# An antibody Fv against a Streptomyces acyl carrier protein

Our starting design was an antibody Fv that sat on a patch of helices and loops of a Streptomyces acyl carrier protein, with both of its chains making contact.

The target: MAASETATLLDEERLRIKELVCGILELNAADVTDDSLFQAELGADSLSLLEVQAVLEQEYNVSLEDLELSDMTNLAALYAAVAGARGPAE

The starting Fv: VH: QVQLQQSGAELVKPGASVKLSCKASGYTITSHQMNWVRQRPEQGLEWIGWISIRIGKIQYNEKFKGKATLTTDTSSSTAYMQLSRLTSEDSAVYFCARVDDQNILAYWGQGTLVTVSA VL: DIVMTQSPATLSVTPGDRVSLSCRASQSIKKYLHWYQQKSHESPRLLIKYASTLMSGIPSRFSGSGSGSDFTLSINSVEPEDVGVYYCQNILELPLTFGAGTKLELK

This is the structural model for those sequences.
Amino acid sequence: MAASETATLLDEERLRIKELVCGILELNAADVTDDSLFQAELGADSLSLLEVQAVLEQEYNVSLEDLELSDMTNLAALYAAVAGARGPAE
Amino acid sequence: QVQLQQSGAELVKPGASVKLSCKASGYTITSHQMNWVRQRPEQGLEWIGWISIRIGKIQYNEKFKGKATLTTDTSSSTAYMQLSRLTSEDSAVYFCARVDDQNILAYWGQGTLVTVSA
Amino acid sequence: DIVMTQSPATLSVTPGDRVSLSCRASQSIKKYLHWYQQKSHESPRLLIKYASTLMSGIPSRFSGSGSGSDFTLSINSVEPEDVGVYYCQNILELPLTFGAGTKLELK
Repeated sequence: MAASETATLLDEERLRIKELVCGILELNAADVTDDSLFQAELGADSLSLLEVQAVLEQEYNVSLEDLELSDMTNLAALYAAVAGARGPAE
Repeated sequence: QVQLQQSGAELVKPGASVKLSCKASGYTITSHQMNWVRQRPEQGLEWIGWISIRIGKIQYNEKFKGKATLTTDTSSSTAYMQLSRLTSEDSAVYFCARVDDQNILAYWGQGTLVTVSA
Repeated sequence: DIVMTQSPATLSVTPGDRVSLSCRASQSIKKYLHWYQQKSHESPRLLIKYASTLMSGIPSRFSGSGSGSDFTLSINSVEPEDVGVYYCQNILELPLTFGAGTKLELK
């Protein structure tokens, strides 16, 4: 089962993360899939990815300190990181 | 079927500029990012950059900033790369290449030879 | 920039040989590597995506393996038409860097 960690996030939580990310990266949500590579395919830079990390930490009250920029590959990775940092779905 | 037809060979003098074209058929040029790759003799492949009208972005390899300028003319379904301030180090074959729906460089033009000669 | 190092630079083979071509990244690129084949006077042709997934229409004698920083392209029984230059490419981060290539030639 791909994205088994995403099973701990509600659909509305994944949509909210996508909304926050697309807002920061200045992208339309329709142009982004869960597998779209932020840097190579979508042109995200390091500063934008750091901002994404900070916003997600604040929005979900989690620490993503162990998430390196190179691990912020796509939305699926972010869903898994947020879910993992929160623990079991609430 | 996706096809990329590149403009013909160029022979230019140092200091000049050249504008290479890549005409796309079989798809809407705005729907997929277009990449440009340089191949100098015996030096392999170098990624120059990509342009995506769909997401409104252009990305350059830092090595080619100020050298290459990427544009697209949607009415003619043609992507362009302008190379400026040419030197002998710019003599190469230049490819355009389009990603497929999985963002993988699956479609390549035939290449355009640029020769910079004093 | 991620540096891609390919070895050997040239590999001389006899048809039927099993060969392996090495590609090393200067830092982990996970599975985000492509392999290309370029025959003389042709455009590059994508062989393998994401380190190990063979593209449609590519002969099954080609395979790819590796993850992180060490990758291998294998040809389990070389054919004369496999002559050409093989490139690996980082696709994780910009710039999308290529290795210098391995030239496969007949003995």

None of these binders was made or measured, so every structure and outcome is a prediction. Numbering runs sequentially along each chain, not by an antibody scheme.

At the centre, heavy-chain W50 hydrogen-bonded to the backbone of target A40 and lay across target E41, L42 and G43. Nearby in CDR-H2, heavy-chain R54 formed a salt bridge with target D31. Light-chain Y32 rested against target L37 and T73, and light-chain L94 against target Q39 and A40. Each variant was built on the best design so far, the incumbent, and compared with it.

## 1. Heavy-chain K57R + light-chain E93I

Heavy-chain K57 hydrogen-bonded to the backbone of target L42, while light-chain E93 grazed target Q39 and S70. The variant was predicted to bind about as well as the incumbent, which stayed. Arginine added a bond to the target L25 backbone and touched target L27, and isoleucine settled against target Q39 and S70. Extra contacts, then, did not guarantee progress.

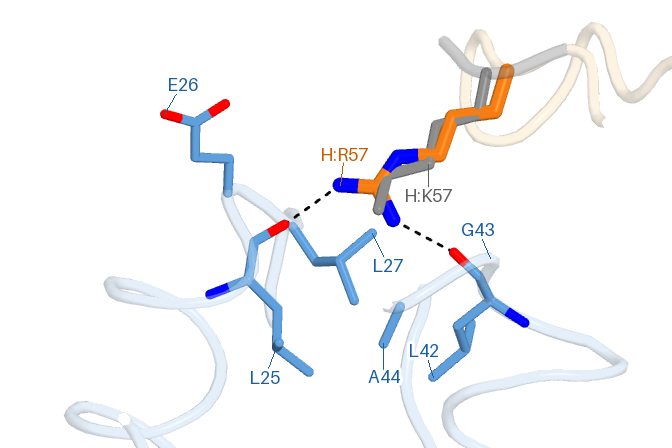
Heavy-chain K57R near target L25, L27 and L42, with the old side chain gray, the new one orange and target residues blue. Throughout, dashed lines are the polar contacts of just the one model drawn; a bond that most other predictions lack is treated as absent in the text.

## 2. Heavy-chain N103K + light-chain L94S

Heavy-chain N103 lay against target E41, and light-chain L94 against target Q39 and A40. When these mutations were introduced, predicted binding was greatly weakened. Lysine found no lasting partner despite the nearby acid, and serine only brushed target Q39. Either loss of packing could have been responsible.

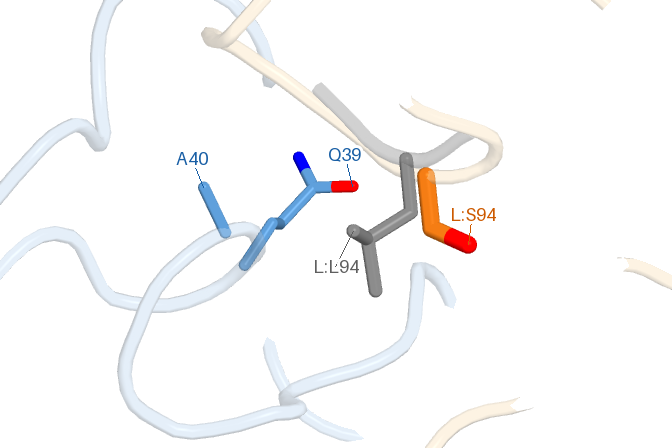
Light-chain L94S beside target Q39 and A40.

## 3. Heavy-chain K57R + light-chain K30Q

Heavy-chain K57 held the target L42 backbone, while light-chain K30 formed a salt bridge with target D71 and touched target T73. This variant showed a gain in computed affinity and became the incumbent. Arginine bonded to the backbones of target L25 and L42, as its branched head allows, and glutamine to that of target S70. Since K57R had brought no gain alongside E93I, we could not credit it alone.

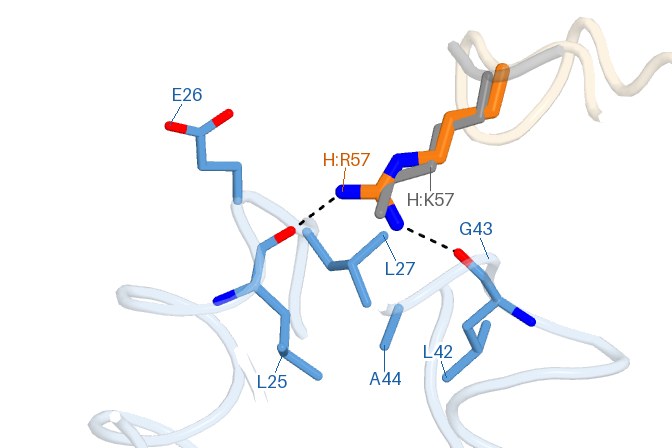
Heavy-chain K57R with target L25, L27 and L42.

## 4. Heavy-chain R54N + light-chain Y32A

Heavy-chain R54 gripped target D31 by both side chain and backbone, and light-chain Y32 leaned on target L37. With these mutations, the modelled binder appeared to bind far less tightly. Asparagine scarcely reached target D31, and alanine made no stable contact. Both were probably too short, and asparagine also lacked the charge for a salt bridge.

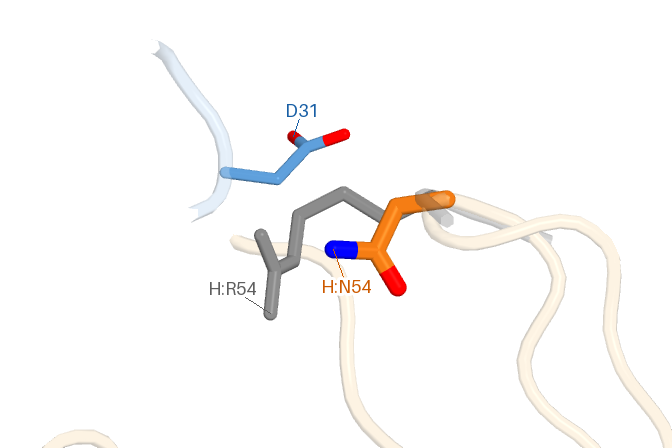
Heavy-chain R54N beside target D31.

## 5. Heavy-chain W50Y + light-chain L92N

Heavy-chain W50 spanned target A40 through G43, and light-chain L92 touched target T73. The variant was predicted to bind far less avidly than the incumbent, and it could not be placed reliably on the target. Tyrosine may have failed to reproduce the broad face and hydrogen-bond geometry of tryptophan, although the light-chain mutation could also have contributed.

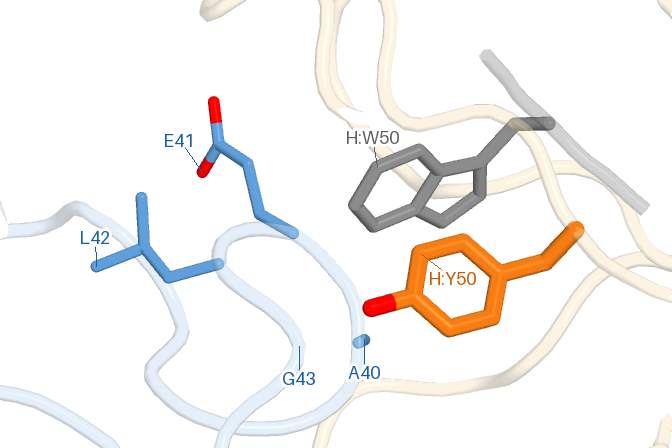
Heavy-chain W50Y with target A40, E41, L42 and G43.

## 6. Heavy-chain R57H + heavy-chain N103K + light-chain L92P

Heavy-chain R57 bonded to target L25 and L42, heavy-chain N103 met target E41, and light-chain L92 met target T73. When all three mutations went in, computed binding was sharply weakened. No trustworthy complex emerged, so contacts offered no explanation. Histidine's shorter reach and proline's constraint on the loop were among the plausible causes.

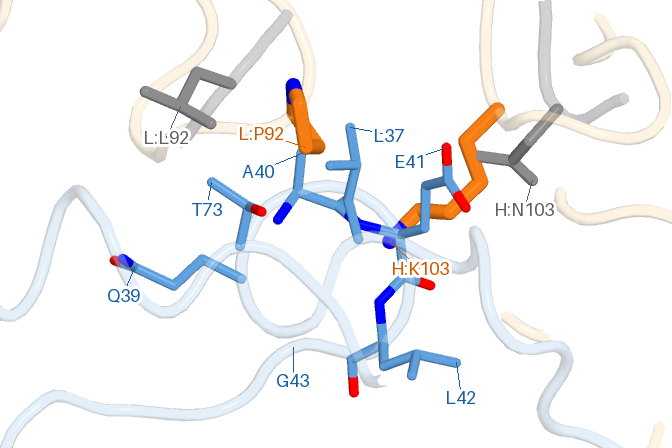
Heavy-chain N103K + light-chain L92P, laid onto the earlier design's pose, near target L37, E41 and T73.

## 7. Heavy-chain Q33K + light-chain L92F

Heavy-chain Q33 skimmed target E41, and light-chain L92 rested on target T73. The prediction for this variant was a large loss in affinity. Lysine bonded to the target E41 backbone and phenylalanine covered target S70 and T73. However, heavy-chain R54 lost its bond to the target D31 backbone, and heavy-chain I55 left target D31 and L42. The local gains seemingly came at the expense of CDR-H2.

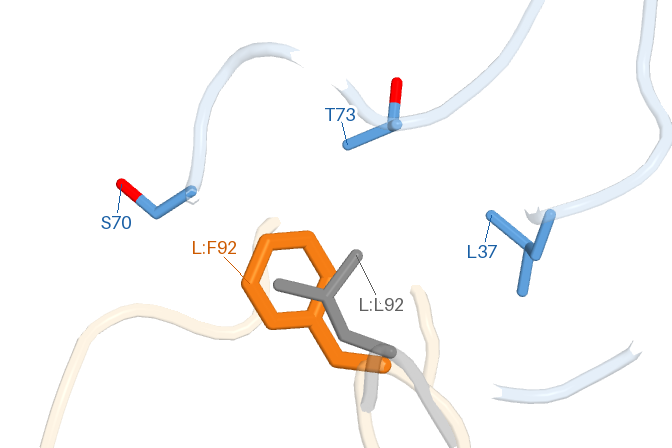
Light-chain L92F near target L37, S70 and T73.

## 8. Light-chain I91M + light-chain L92Q

Light-chain I91 lightly touched target L37 and A40, while its neighbour L92 sat against target T73. With this pair, the binder appeared in the model to bind less tightly. Methionine pressed against target L37, and glutamine bonded to the target S70 backbone. That polar bond perhaps failed to repay the lost leucine packing.

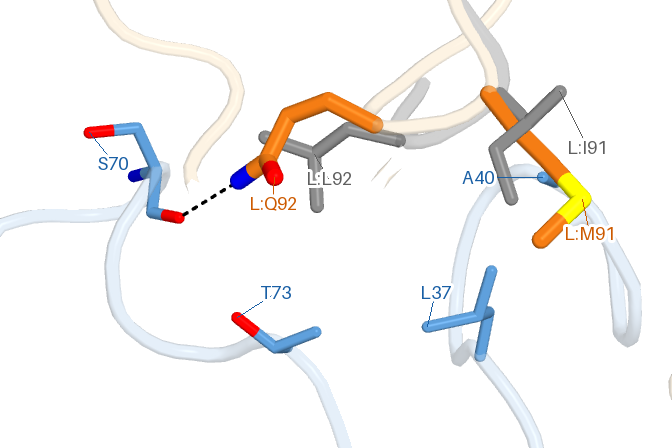
Light-chain I91M + L92Q among target L37, A40, S70 and T73.

## 9. Heavy-chain I104A + light-chain K31I + light-chain M55E

None of the three original residues touched the target consistently. The variant was predicted to bind more avidly than the incumbent, and replaced it. The new residues made no lasting contact either, but heavy-chain R54 gained a salt bridge to target E41 while losing packing against target D31, and the light-chain L94 backbone bonded to target Q39. The benefit was presumably indirect, perhaps through loop positioning.

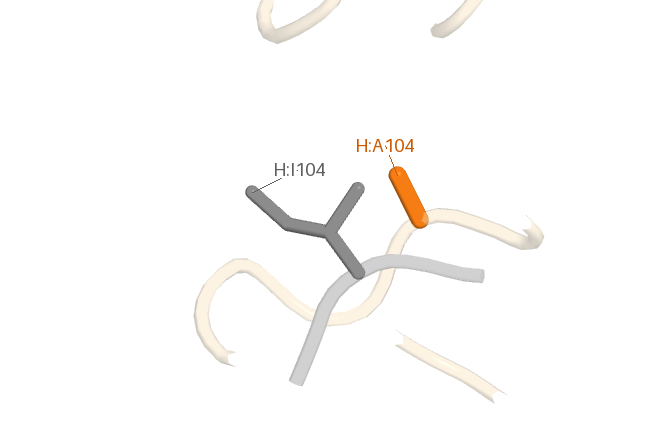
Heavy-chain I104A, with no target residue close enough to be drawn.

## 10. Heavy-chain R57L + light-chain Y32L

Heavy-chain R57 bridged the backbones of target L25 and L42, and light-chain Y32 covered target L37 and T73. When both became leucine, modelled binding was greatly weakened. The Fv shifted, and although light-chain L32 kept the tyrosine's partners, heavy-chain L57 only grazed target L42. A leucine side chain cannot donate hydrogen bonds, which likely explained part of the loss.

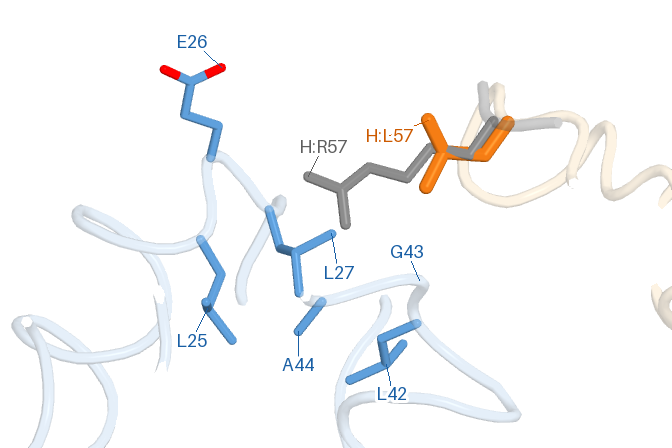
Heavy-chain R57L near target L25, L27 and L42.

## 11. Heavy-chain R57H + light-chain Y32S

The same two residues changed again: the arginine holding target L25 and L42, and the tyrosine over target L37 and T73. The computed result was a large drop in affinity. With no dependable placement of the Fv, we could only suspect that shortening both side chains had removed support from both chains.

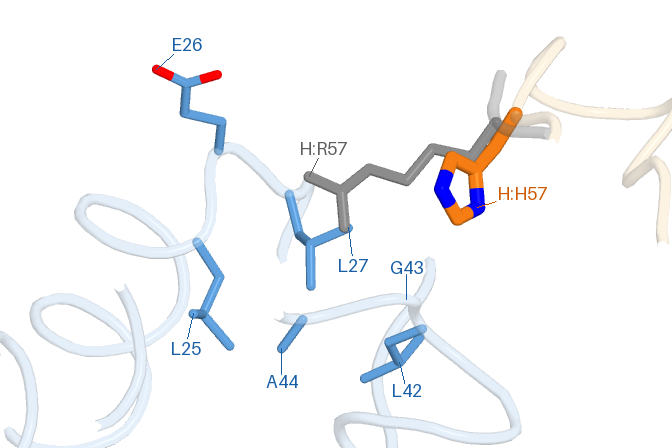
Heavy-chain R57H, laid onto the earlier design's pose, near target L25, L27 and L42.

## 12. Light-chain Y32R + light-chain I91L + light-chain L96E

In the light chain, Y32 lay on target L37 and T73, I91 brushed target L37 and A40, and L96 met target A40. With these mutations, the binder was expected to bind far less tightly. Arginine now lay against target L50 and L69, the light-chain L91 backbone bonded to target S46, and glutamate had no stable partner. Putting charges into largely nonpolar contacts may have displaced the light chain.

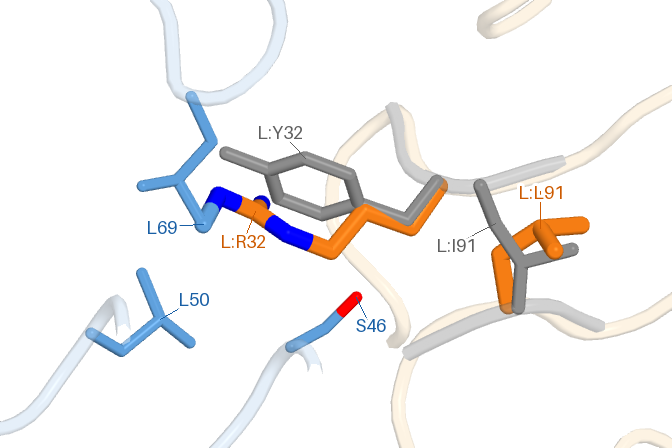
Light-chain Y32R + I91L near target S46, L50 and L69, with the old binder laid onto the new pose.

## 13. Light-chain Y32Q + light-chain I91P

Light-chain Y32 again began on target L37 and T73, with light-chain I91 just reaching target L37 and A40. The variant was predicted to bind much less avidly than the incumbent. Glutamine kept only target L37, proline remained marginal, and light-chain hydrogen bonds to target S70 and Q39 disappeared. Losing the ring, stiffening CDR-L3, or both probably unsettled the neighbouring residues.

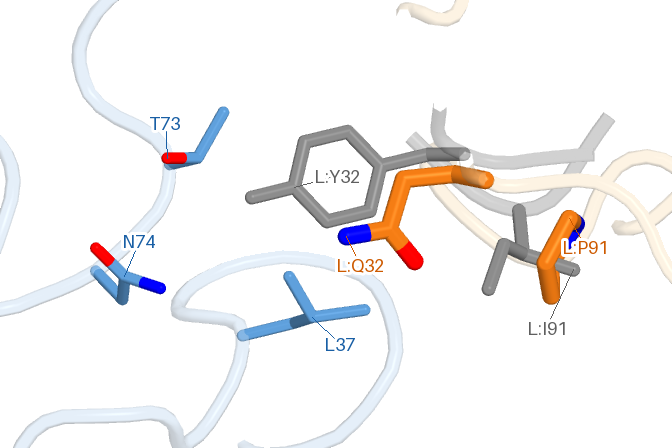
Light-chain Y32Q + I91P near target L37, T73 and N74.

## 14. Heavy-chain Q33L + light-chain Y32F

Heavy-chain Q33 made glancing contact with target A40 and E41, while light-chain Y32 covered target L37 and T73. When this pair was introduced, predicted binding was weakened. The Fv moved: leucine met target A40 and G43, phenylalanine went to target S46, L50 and L69, and heavy-chain W50 lost its bond to target A40. The new contacts apparently did not compensate for loosening that tryptophan.

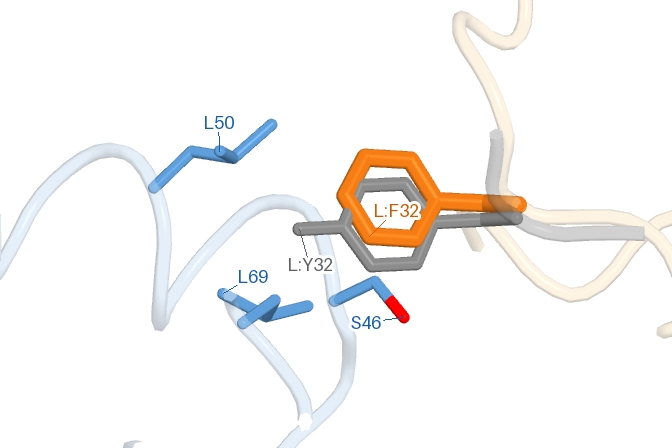
Light-chain Y32F near target S46, L50 and L69, with the old binder laid onto the new pose.

## 15. Heavy-chain Q102R + heavy-chain N103T

In CDR-H3, heavy-chain Q102 had no regular partner, and heavy-chain N103 lay against target E41. This variant gave a gain in predicted affinity and became the incumbent. Arginine bonded to the target D35 backbone and formed a salt bridge with target E41, which heavy-chain R54 gave up. Threonine kept the packing against target E41. A long, positive side chain plausibly suited this acidic patch, though neither mutation was tried alone.

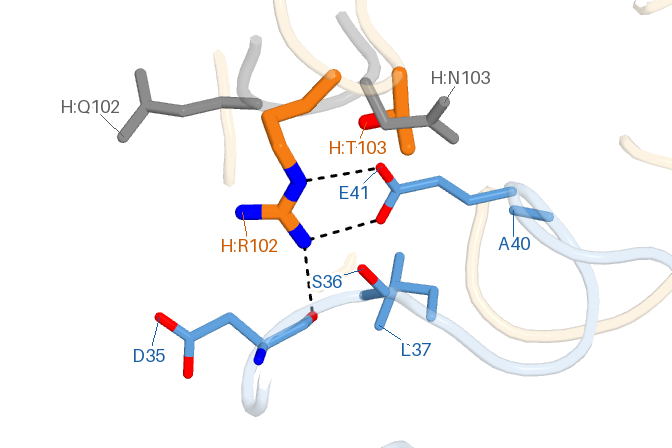
Heavy-chain Q102R + N103T near target D35, L37 and E41.

## 16. Light-chain Y32S + light-chain L94F

Light-chain Y32 rested on target L37 and T73, and light-chain L94 held target Q39 through packing and a backbone hydrogen bond. With these mutations, the modelled binder appeared to bind far less tightly. Its position on the target was uncertain, leaving no contacts to interpret. Serine may have left a gap, or phenylalanine may have crowded its site.

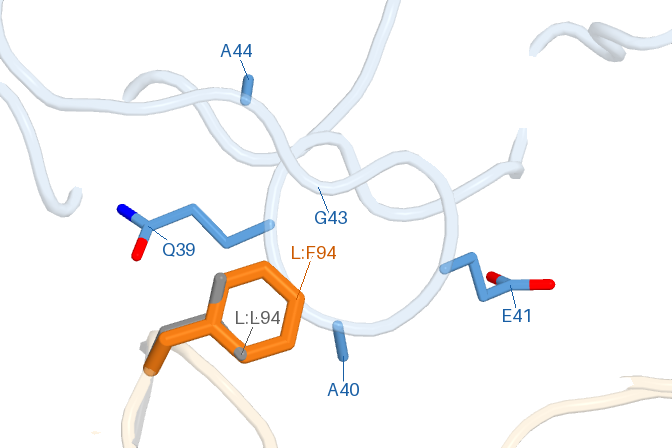
Light-chain L94F, laid onto the earlier design's pose, near target Q39, A40 and G43.

## 17. Heavy-chain R102H + light-chain E93H

Heavy-chain R102 engaged target D35 and E41, and light-chain E93 lay against target Q39. The variant was predicted to bind less avidly than the incumbent. Light-chain H93 bonded to target Q39 and touched target S70, but heavy-chain H102 hardly reached target E41. Shorter and mostly uncharged, histidine was probably a poor substitute for that arginine.

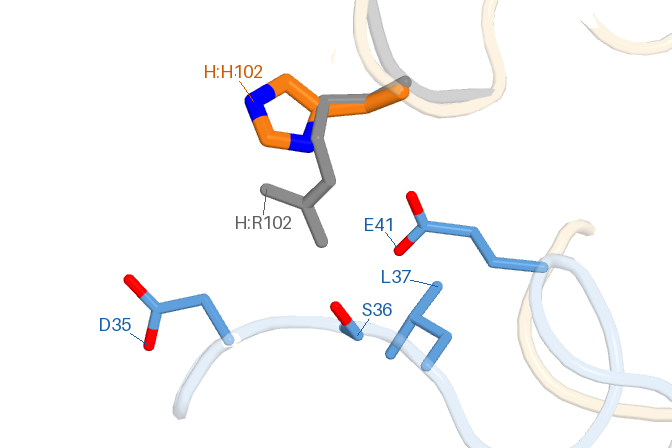
Heavy-chain R102H near target D35 and E41.

## The final design and what the target wanted

The best design was variant 15, predicted to bind far better than the start, with a confidently modelled interface. It carried heavy-chain K57R + Q102R + N103T + I104A and light-chain K30Q + K31I + M55E.

The final Fv: VH: QVQLQQSGAELVKPGASVKLSCKASGYTITSHQMNWVRQRPEQGLEWIGWISIRIGRIQYNEKFKGKATLTTDTSSSTAYMQLSRLTSEDSAVYFCARVDDRTALAYWGQGTLVTVSA VL: DIVMTQSPATLSVTPGDRVSLSCRASQSIQIYLHWYQQKSHESPRLLIKYASTLESGIPSRFSGSGSGSDFTLSINSVEPEDVGVYYCQNILELPLTFGAGTKLELK

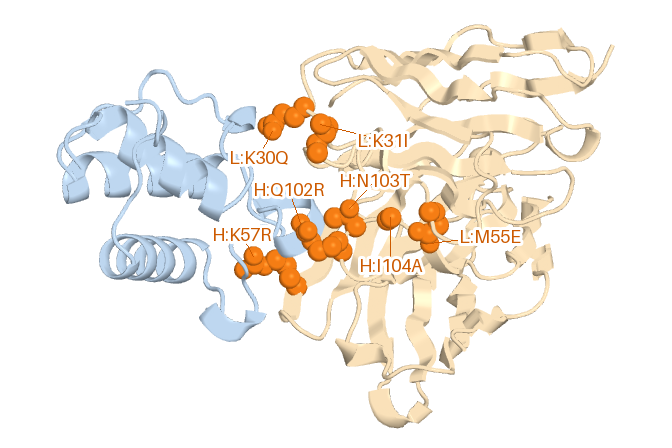
The whole final complex, with the target pale blue, the binder pale orange and side chains that differ from the start as orange spheres.

So what did the predictions favor? Mutations always came in groups, so each preference is an inference. At the centre, they favored tryptophan at heavy-chain 50, spread over target A40 through G43. Around it they favored hydrogen-bond donors that could reach exposed target backbone: heavy-chain R57 for target L25 and L42, heavy-chain Q33 for target A40, and light-chain Q30 for target S70. For the acidic residues they favored arginines, with heavy-chain R54 at target D31 and heavy-chain R102 at target D35 and E41, beside a compact heavy-chain T103.

In the light chain, the predictions favored Y32 over target L37 and T73, and leucines at 92, 94 and 96. Every variant that replaced that tyrosine fared worse, even with phenylalanine. They also disfavored shortening the interface arginines, putting proline into CDR-L3, and adding lysine at heavy-chain 33 or 103. Positive charge seemed to help against this acidic target only where it reached a partner and left the central contacts in place.